The starting design was a 94-residue helical minibinder against PurS, a subunit of phosphoribosylformylglycinamidine synthase, from Chloroflexota.

Target sequence: MELNMQIKANIYISLKPSVSDPQGLTISQSLQQLGFNGINSVRAGKYIEVTIESPSMKYAEDEINQMCEKLLANPIIEHYKFDLIASD

Starting design: NEELEEEIEEYKELLEEYKEIMEEMAREFIKAMKKLFKKLGNSEDEEEREDTRQEILQRIVKYGFHLKDVLGFMRQLRKQIKKVKEELEEEENQ

Co-folded model of the target and the binder:
């Protein structure tokens, strides 16, 4: 009998440090207008949750990495990281 | 106001950077499509042809998915330039 576990991936996608963030710039300006004057920078990104069934954490790690490489992240301007959480 | 003029120039530089990013994305997409269509035309194995057609479709979806983000950033930068230009004109008229 094979064990499959349900695994949740928390995927964080952000612009590479060398790429300017127009949304971050707009947010920073708006926060300063609201009176938050100690802001050095604001960067915005994407958060994606994916739930899969997988025979192992290693298998799930490879699957999520492929999802990011094949679709979720733009390799020209973004990098990504993710956490995997197993549940029964 | 010289500070506002500097802000406009900064946004214009960022817009040019995103234009270059968009051009790089297009070059990579065109290169990939040329390679895949050549592979499709040279293949006699129907399973390989179908795999190649599916890769072509996936690349089109991926390109469109990411191009929307880049075009959105460029539109946002153009709006910021316009907003700051209007602010500059208001200060010069007072």
């Amino acid at each position: 009998m094979e064990l499959n576990m349900q695994i949740k991936a928390n995927i964080y996608i952000s612009l590479k440090p060398s790429v300017s963030d127009p949304q971050g710039l707009t947010i920073s300006q708006s926060l300063q207008q609201l009176g938050f004057n100690g802001i050095n920078s604001v960067r915005a990104g994407k958060y994606i949750e994916v739930t899969i069934e997988s025979p192992s954490m290693k298998y799930a790690e490879d699957e999520i990495n492929q999802m990011c490489e094949k679709l979720l992240a733009n390799p020209i301007i973004e990098h990504y990281k993710f956490d995997l959480i197993a549940s029964d | 106001n010289e500070e506002l003029e500097e802000e406009i120039e900064e946004y214009k530089e960022l817009l040019e950077e995103y234009k270059e990013i968009m051009e790089e994305m297009a070059r990579e997409f065109i290169k990939a499509m040329k390679k895949l269509f050549k592979k499709l035309g040279n293949s006699e194995d129907e399973e390989e042809r179908e795999d190649t057609r599916q890769e072509i479709l996936q690349r089109i979806v991926k390109y469109g998915f990411h191009l929307k983000d880049v075009l959105g950033f460029m539109r946002q930068l153009r709006k910021q330039i316009k907003k700051v230009k209007e602010e500059l004109e208001e200060e010069e008229n007072q």

The binder laid two helices against the target. On the first, Leu14 and Tyr18 met the target's Ser20 and Pro22, while Ile21, Glu24 and Met25 covered its loop residues Ile76 and Ile77. On the second, Lys62, Phe65 and His66 followed the target's stretch from Glu69 to Asn74, Asp69 formed a salt bridge with its Lys46, and Phe73, Gln76 and Leu77 gathered around its Pro22.

All structures and effects on binding were computed, and none was measured. Each candidate added substitutions to the reference, the best binder so far, and was compared with it.

## Candidate 1

Glutamate 9 to lysine, tyrosine 18 to asparagine and lysine 83 to glutamine together ranked far worse than the starting design. No reliable pose emerged. Of the original residues, only Tyr18 had steady contacts, a hydrogen bond to the backbone of target Ser20 and packing against target Pro22. Asparagine is much shorter and has no ring, making this substitution the likeliest cause.

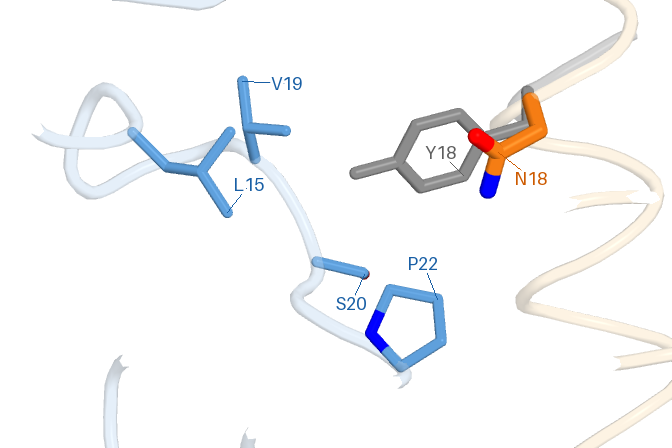
Tyrosine 18 to asparagine near target Val19, Ser20 and Pro22, with the old side chain gray, the new one orange and target residues blue. The close-ups each come from a single predicted structure, whose polar contacts are dashed; the discussion ignores those that don't recur across predictions.

## Candidate 2

With tyrosine 11 to histidine, methionine 25 to phenylalanine and histidine 66 to asparagine, the binder was far less likely to bind, by the model. It could not be placed with confidence. Tyr11 had only grazed the target, but Met25 had rested on target Ile76, and His66 had hydrogen-bonded to the backbone of target Leu71 and Ala73. Either a rigid ring at 25 or a shorter reach at 66 could have spoiled the fit.

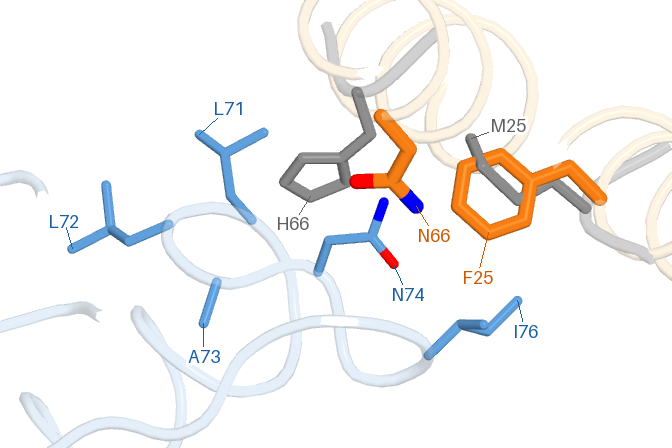
Histidine 66 to asparagine and methionine 25 to phenylalanine, with target Leu71, Ala73, Asn74 and Ile76.

## Candidate 3

Methionine 25 to glycine, glutamine 76 to isoleucine and glutamine 80 to leucine were expected to hurt badly. The pose was again uncertain. Glycine removed the side chain that had covered target Ile76, and it also tends to destabilize helices. Gln76 had lain against target Pro22 and Gln80 had brushed target Thr26, so blame could not be assigned to one position.

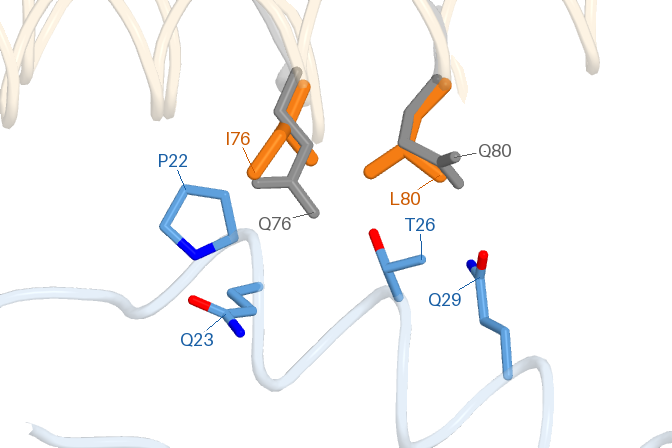
Glutamine 76 to isoleucine and glutamine 80 to leucine, with target Pro22, Gln23 and Thr26.

## Candidate 4

Glutamate 9 to lysine, asparagine 42 to glutamate and lysine 83 to glutamine left the ranking about the same, and the reference stood. None of these positions held a steady target contact before or after. Since the substitutions at 9 and 83 were tolerated here, the loss in candidate 1 most likely came from replacing Tyr18.

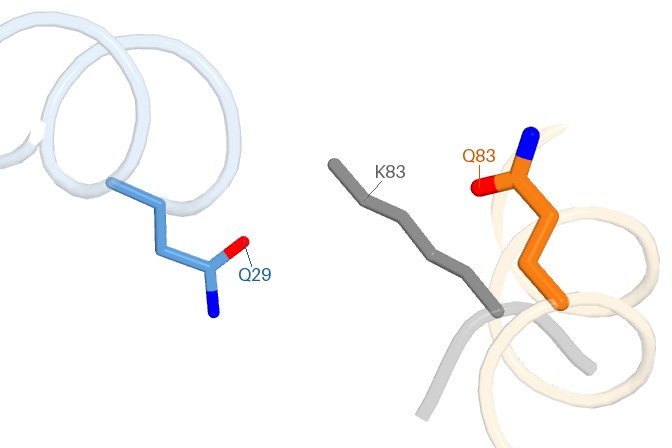
Lysine 83 to glutamine, with target Gln29.

## Candidate 5

After tyrosine 18 to methionine, aspartate 69 to asparagine and leucine 77 to aspartate, the modelled interaction became far weaker. No dependable pose was found. Methionine lacked the hydroxyl of Tyr18, asparagine lacked the charge that had paired with target Lys46, and aspartate put a charge where leucine had touched the nonpolar ring of target Pro22. Each was a plausible liability.

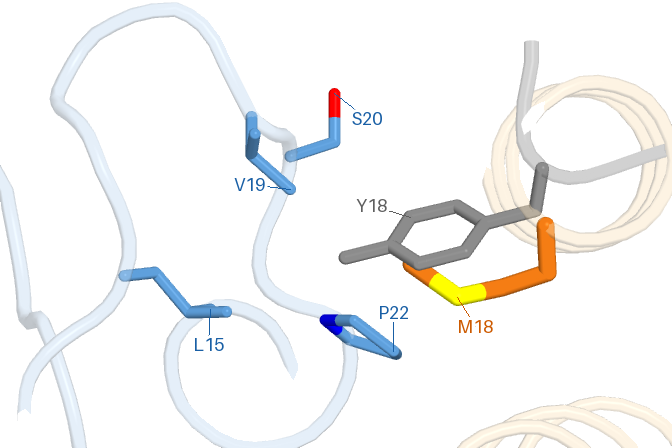
Tyrosine 18 to methionine, with target Val19, Ser20 and Pro22.

## Candidate 6

The candidate carrying histidine 66 to serine, glutamine 76 to glutamate and leucine 77 to methionine was predicted to bind much more weakly. Ser66 still touched target Asn74 but lost the hydrogen bonds to the backbone of target Leu71 and Ala73, probably because it was too short. Glu76 no longer held contact with target Pro22, whereas Met77 did. The lost contacts pointed to positions 66 and 76.

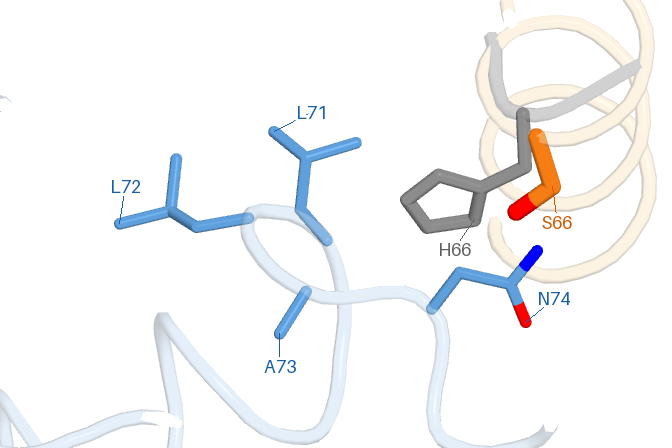
Histidine 66 to serine, with target Leu71, Ala73 and Asn74.

## Candidate 7

Valine 61 to leucine, lysine 62 to alanine and phenylalanine 65 to methionine ranked better, and all were carried into a new reference. Lys62 had hydrogen-bonded to the backbone of target Glu69 and leaned on target Lys70; Ala62 sat against target Leu71 instead. Met65 kept the contact with Leu71 and also reached target Leu72, while position 61 made no steady contact. Elsewhere, binder Phe73 picked up target Leu15. A small side chain beside a flexible, nonpolar one may have let the helix settle more snugly.

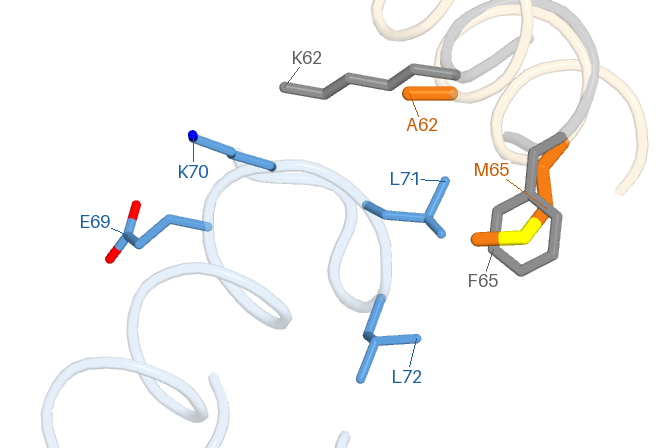
Lysine 62 to alanine and phenylalanine 65 to methionine, with target Glu69, Lys70, Leu71 and Leu72.

## Candidate 8

Leucine 14 to aspartate, phenylalanine 73 to tyrosine and methionine 74 to glutamine made little difference to predicted binding and were not kept. Asp14 added a hydrogen bond to target Ser20, but binder Glu17 lost its bonds to that serine, so the exchange may have evened out. Binder Tyr18 gained contact with target Val19. Tyr73 covered target Leu15 and Pro22 as phenylalanine had, and position 74 stayed out of the interface.

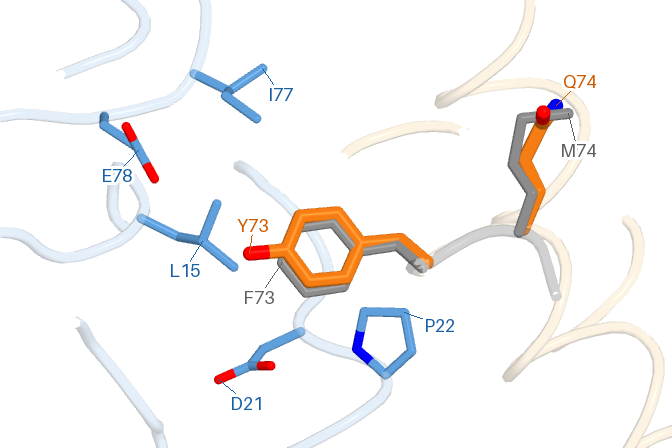
Phenylalanine 73 to tyrosine and methionine 74 to glutamine, with target Leu15 and Pro22.

## Candidate 9

Tyrosine 11 to tryptophan, glutamate 17 to aspartate and tyrosine 18 to aspartate made binding far less likely, by the model. Trp11 only skimmed the target, much like tyrosine. The shorter Asp17 lost the hydrogen bonds to target Ser20. Asp18 did bond to that serine, but gave up the bond to its backbone and the packing on target Pro22. A small polar group seemed a poor replacement for tyrosine's reach and bulk.

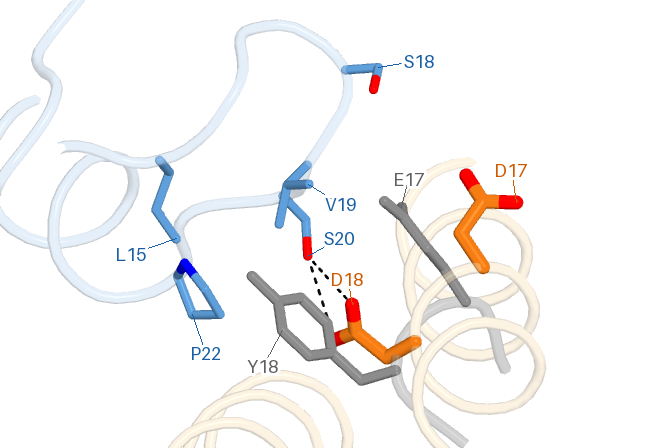
Tyrosine 18 to aspartate and glutamate 17 to aspartate, with target Val19, Ser20 and Pro22.

## Candidate 10

The modelled interaction weakened with alanine 62 to valine, methionine 65 to glutamate and glutamine 76 to arginine. Val62 shifted from target Leu71 to Lys70, and Glu65 lost target Leu72 while bringing a charge against Leu71. Arg76 touched target Pro22 and Gln23 but lacked the hydrogen bond that Gln76 made to the Gln23 backbone in the reference. Binder Gln58 also lost its bond to the backbone of target Lys70. Added bulk and charge may have unsettled the nonpolar patch.

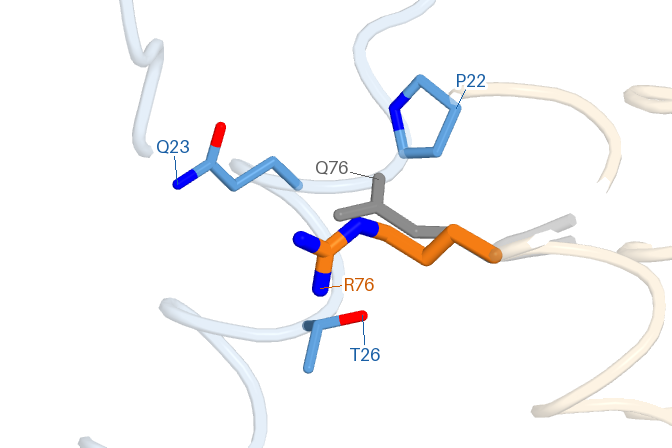
Glutamine 76 to arginine, with target Pro22, Gln23 and Thr26.

## Candidate 11

Isoleucine 21 to proline, glutamate 24 to asparagine and glutamine 76 to glutamate ranked far below the reference. The model gave no trustworthy pose. Ile21 and Glu24 had covered target Ile77 and Ile76, and Gln76 had bonded to target Gln23. Proline cannot donate the backbone hydrogen bond that a helix needs, so it may have bent the first helix, though the other substitutions could also have contributed.

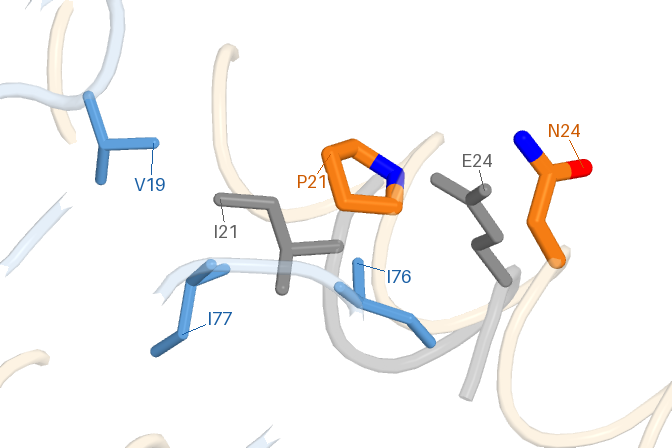
Isoleucine 21 to proline and glutamate 24 to asparagine, laid onto the earlier design's pose, with target Val19, Ile76 and Ile77.

## Candidate 12

Glutamate 17 to asparagine, glutamine 58 to phenylalanine and aspartate 69 to tyrosine were expected to hurt. Asn17 lost hold of target Ser20. Phe58 lay against target Lys70 and Leu71 in place of a backbone hydrogen bond, and Tyr69 touched target Lys46 without a salt bridge. Binder Ala62 also lost target Leu71, and His66 lost its bond to target Ala73. The new ring contacts apparently did not repay these losses.

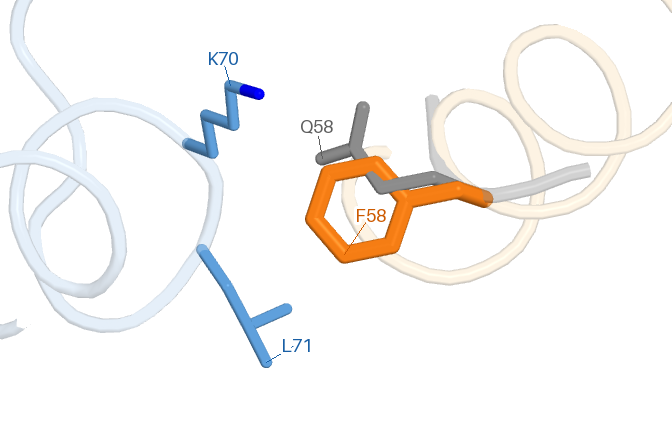
Glutamine 58 to phenylalanine, with target Lys70 and Leu71.

## Candidate 13

With leucine 14 to aspartate, leucine 77 to phenylalanine and glutamine 80 to phenylalanine, the binder was predicted to bind more tightly and became the reference. Leu77 had touched only target Pro22, and Gln80 had hydrogen-bonded to target Thr26; both new rings covered target Pro22 and Leu25. Asp14 again took over from binder Glu17 at target Ser20, and Tyr18 traded target Pro22 for Val19. Because Asp14 had brought no evident gain in candidate 8, the wider nonpolar cover was the likelier explanation, although no candidate isolated it.

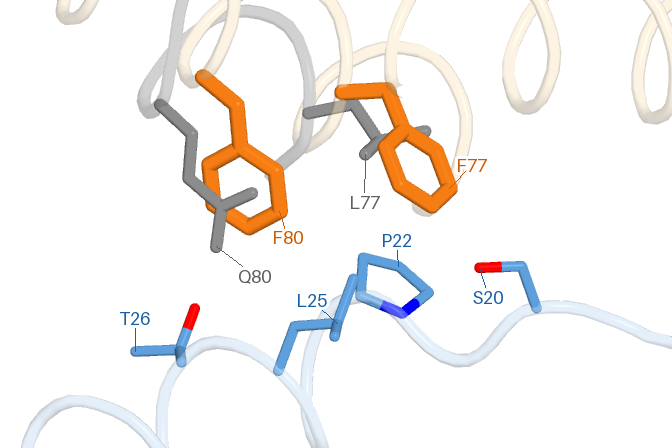
Glutamine 80 to phenylalanine and leucine 77 to phenylalanine, with target Pro22, Leu25 and Thr26.

## Candidate 14

Glutamate 6 to arginine, aspartate 45 to serine and phenylalanine 73 to tyrosine ranked about level with the reference, which was retained. Positions 6 and 45 had no steady target contact in either form. Tyr73 rested on target Pro22 just as Phe73 did, suggesting, as in candidate 8, that the extra hydroxyl mattered little.

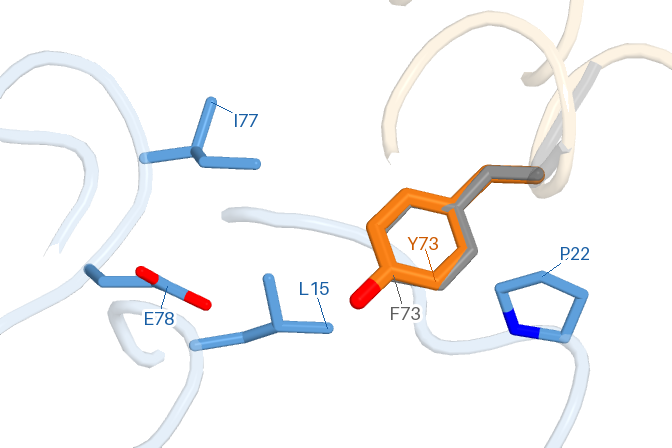
Phenylalanine 73 to tyrosine, with target Leu15 and Pro22.

## Candidate 15

Tyrosine 11 to phenylalanine, isoleucine 21 to methionine and glutamate 24 to methionine ranked worse. Without a hydroxyl, Phe11 lost the hydrogen bond that Tyr11 now made to target Gln29 and touched target Leu25 instead, while binder Phe77 lost that leucine. Met21 spread from target Ile77 to Val19 and Ile76, and Met24 stayed on Ile76. Binder Asp69 regained its salt bridge with target Lys46, close to the like charge of target Glu78. These mixed changes did not clearly explain the result.

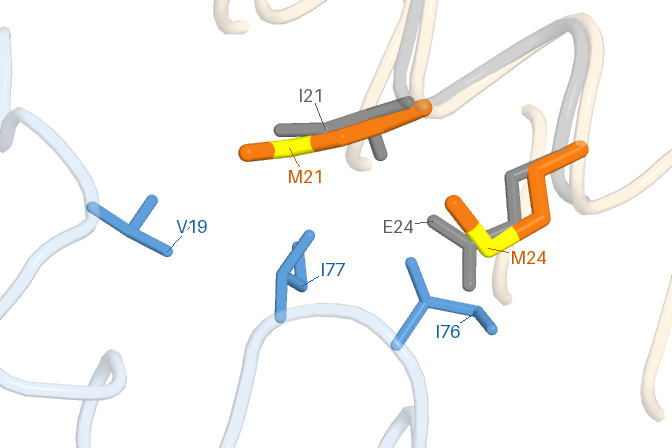
Isoleucine 21 to methionine and glutamate 24 to methionine, with target Val19, Ile76 and Ile77.

## Candidate 16

Glutamate 24 to arginine, valine 70 to phenylalanine and phenylalanine 73 to leucine left the modelled interaction much weaker. Arg24 kept only a glancing contact with target Ile76. Phe70 pressed on target Ile77, which valine had merely brushed, and Leu73 touched target Leu15 as well as Pro22. Farther along the binder, Phe77 lost target Leu25 and Phe80 lost Pro22. Extra bulk at 70 may have levered this end of the helix away.

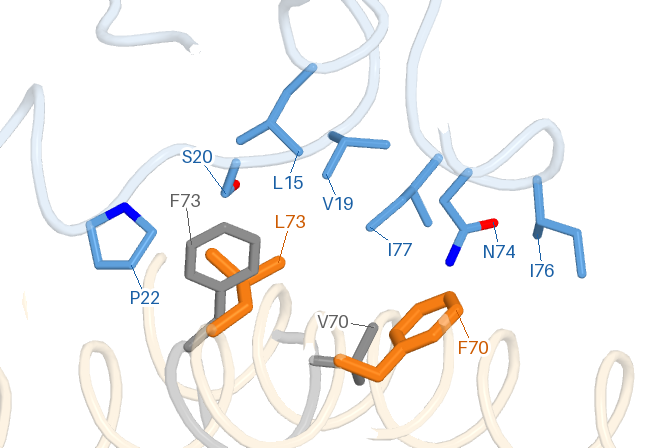
Phenylalanine 73 to leucine and valine 70 to phenylalanine, with target Leu15, Pro22, Asn74 and Ile77.

## Candidate 17

Aspartate 14 to leucine, valine 70 to leucine and phenylalanine 77 to leucine gave far weaker predicted binding. Leu14 lost the hydrogen bond to target Ser20, although binder Glu17 resumed bonding there. Leu77 kept target Pro22 but no longer reached Leu25. Leu70, like valine, hardly met the target. Restored contacts from binder Tyr18 to target Pro22 and from Asp69 to target Lys46 did not compensate. The smaller side chain at 77 or the larger one at 70 could have been responsible.

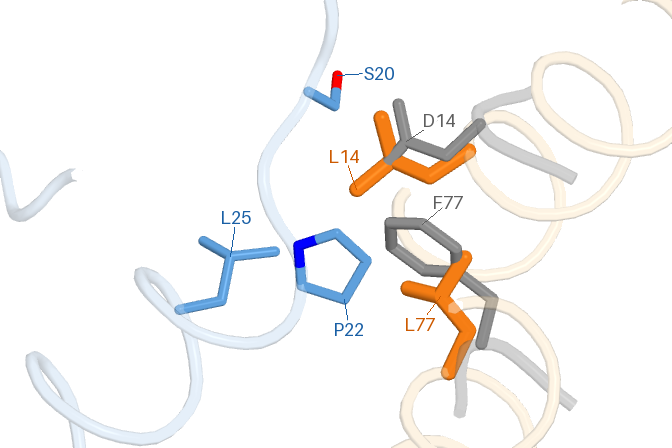
Phenylalanine 77 to leucine and aspartate 14 to leucine, with target Ser20, Pro22 and Leu25.

## The final design and the target's preferences

The best design overall was candidate 13, which ranked better than the start and had a confidently predicted interface. It carried Leu61, Ala62 and Met65 from candidate 7, together with Asp14, Phe77 and Phe80.

Final sequence: NEELEEEIEEYKEDLEEYKEIMEEMAREFIKAMKKLFKKLGNSEDEEEREDTRQEILQRILAYGMHLKDVLGFMRQFRKFIKKVKEELEEEENQ

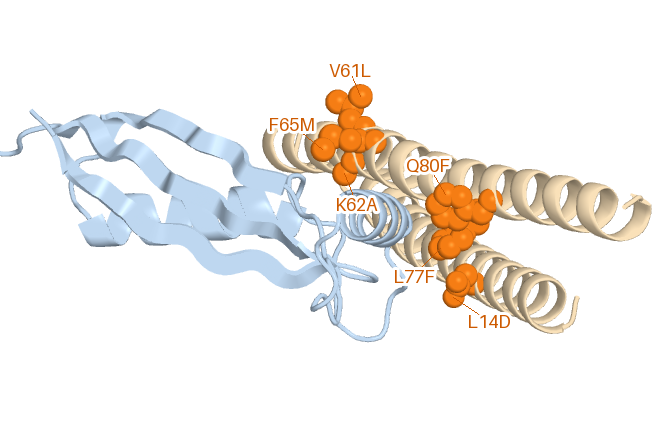
The whole final complex, with the target pale blue, the binder pale orange and the side chains that differ from the start as orange spheres.

Substitutions came in groups, so the lessons for single positions remained inferences. The predictions favored nonpolar cover of three target patches: aromatic rings at binder positions 73, 77 and 80 around Pro22 and Leu25; a small residue at 62 and a flexible one at 65 against Leu71; and Ile21 and Met25, helped by Glu24, over Ile76 and Ile77. They also favored side chains able to hydrogen-bond to the target's backbone, with Tyr18 reaching Ser20, Gln58 reaching Lys70 and His66 reaching Leu71 and Ala73. Tyr11 and Asp14 added bonds to target Gln29 and Ser20, and every candidate that replaced Gln76 ranked worse.

The predictions argued against shortening the binder's Tyr18 or His66, enlarging its Val70, placing charge at 65 or 77, and putting glycine or proline in the contact face of the first helix. Substitutions away from the interface, at positions such as 6, 9, 42 and 45, offered no predicted gain.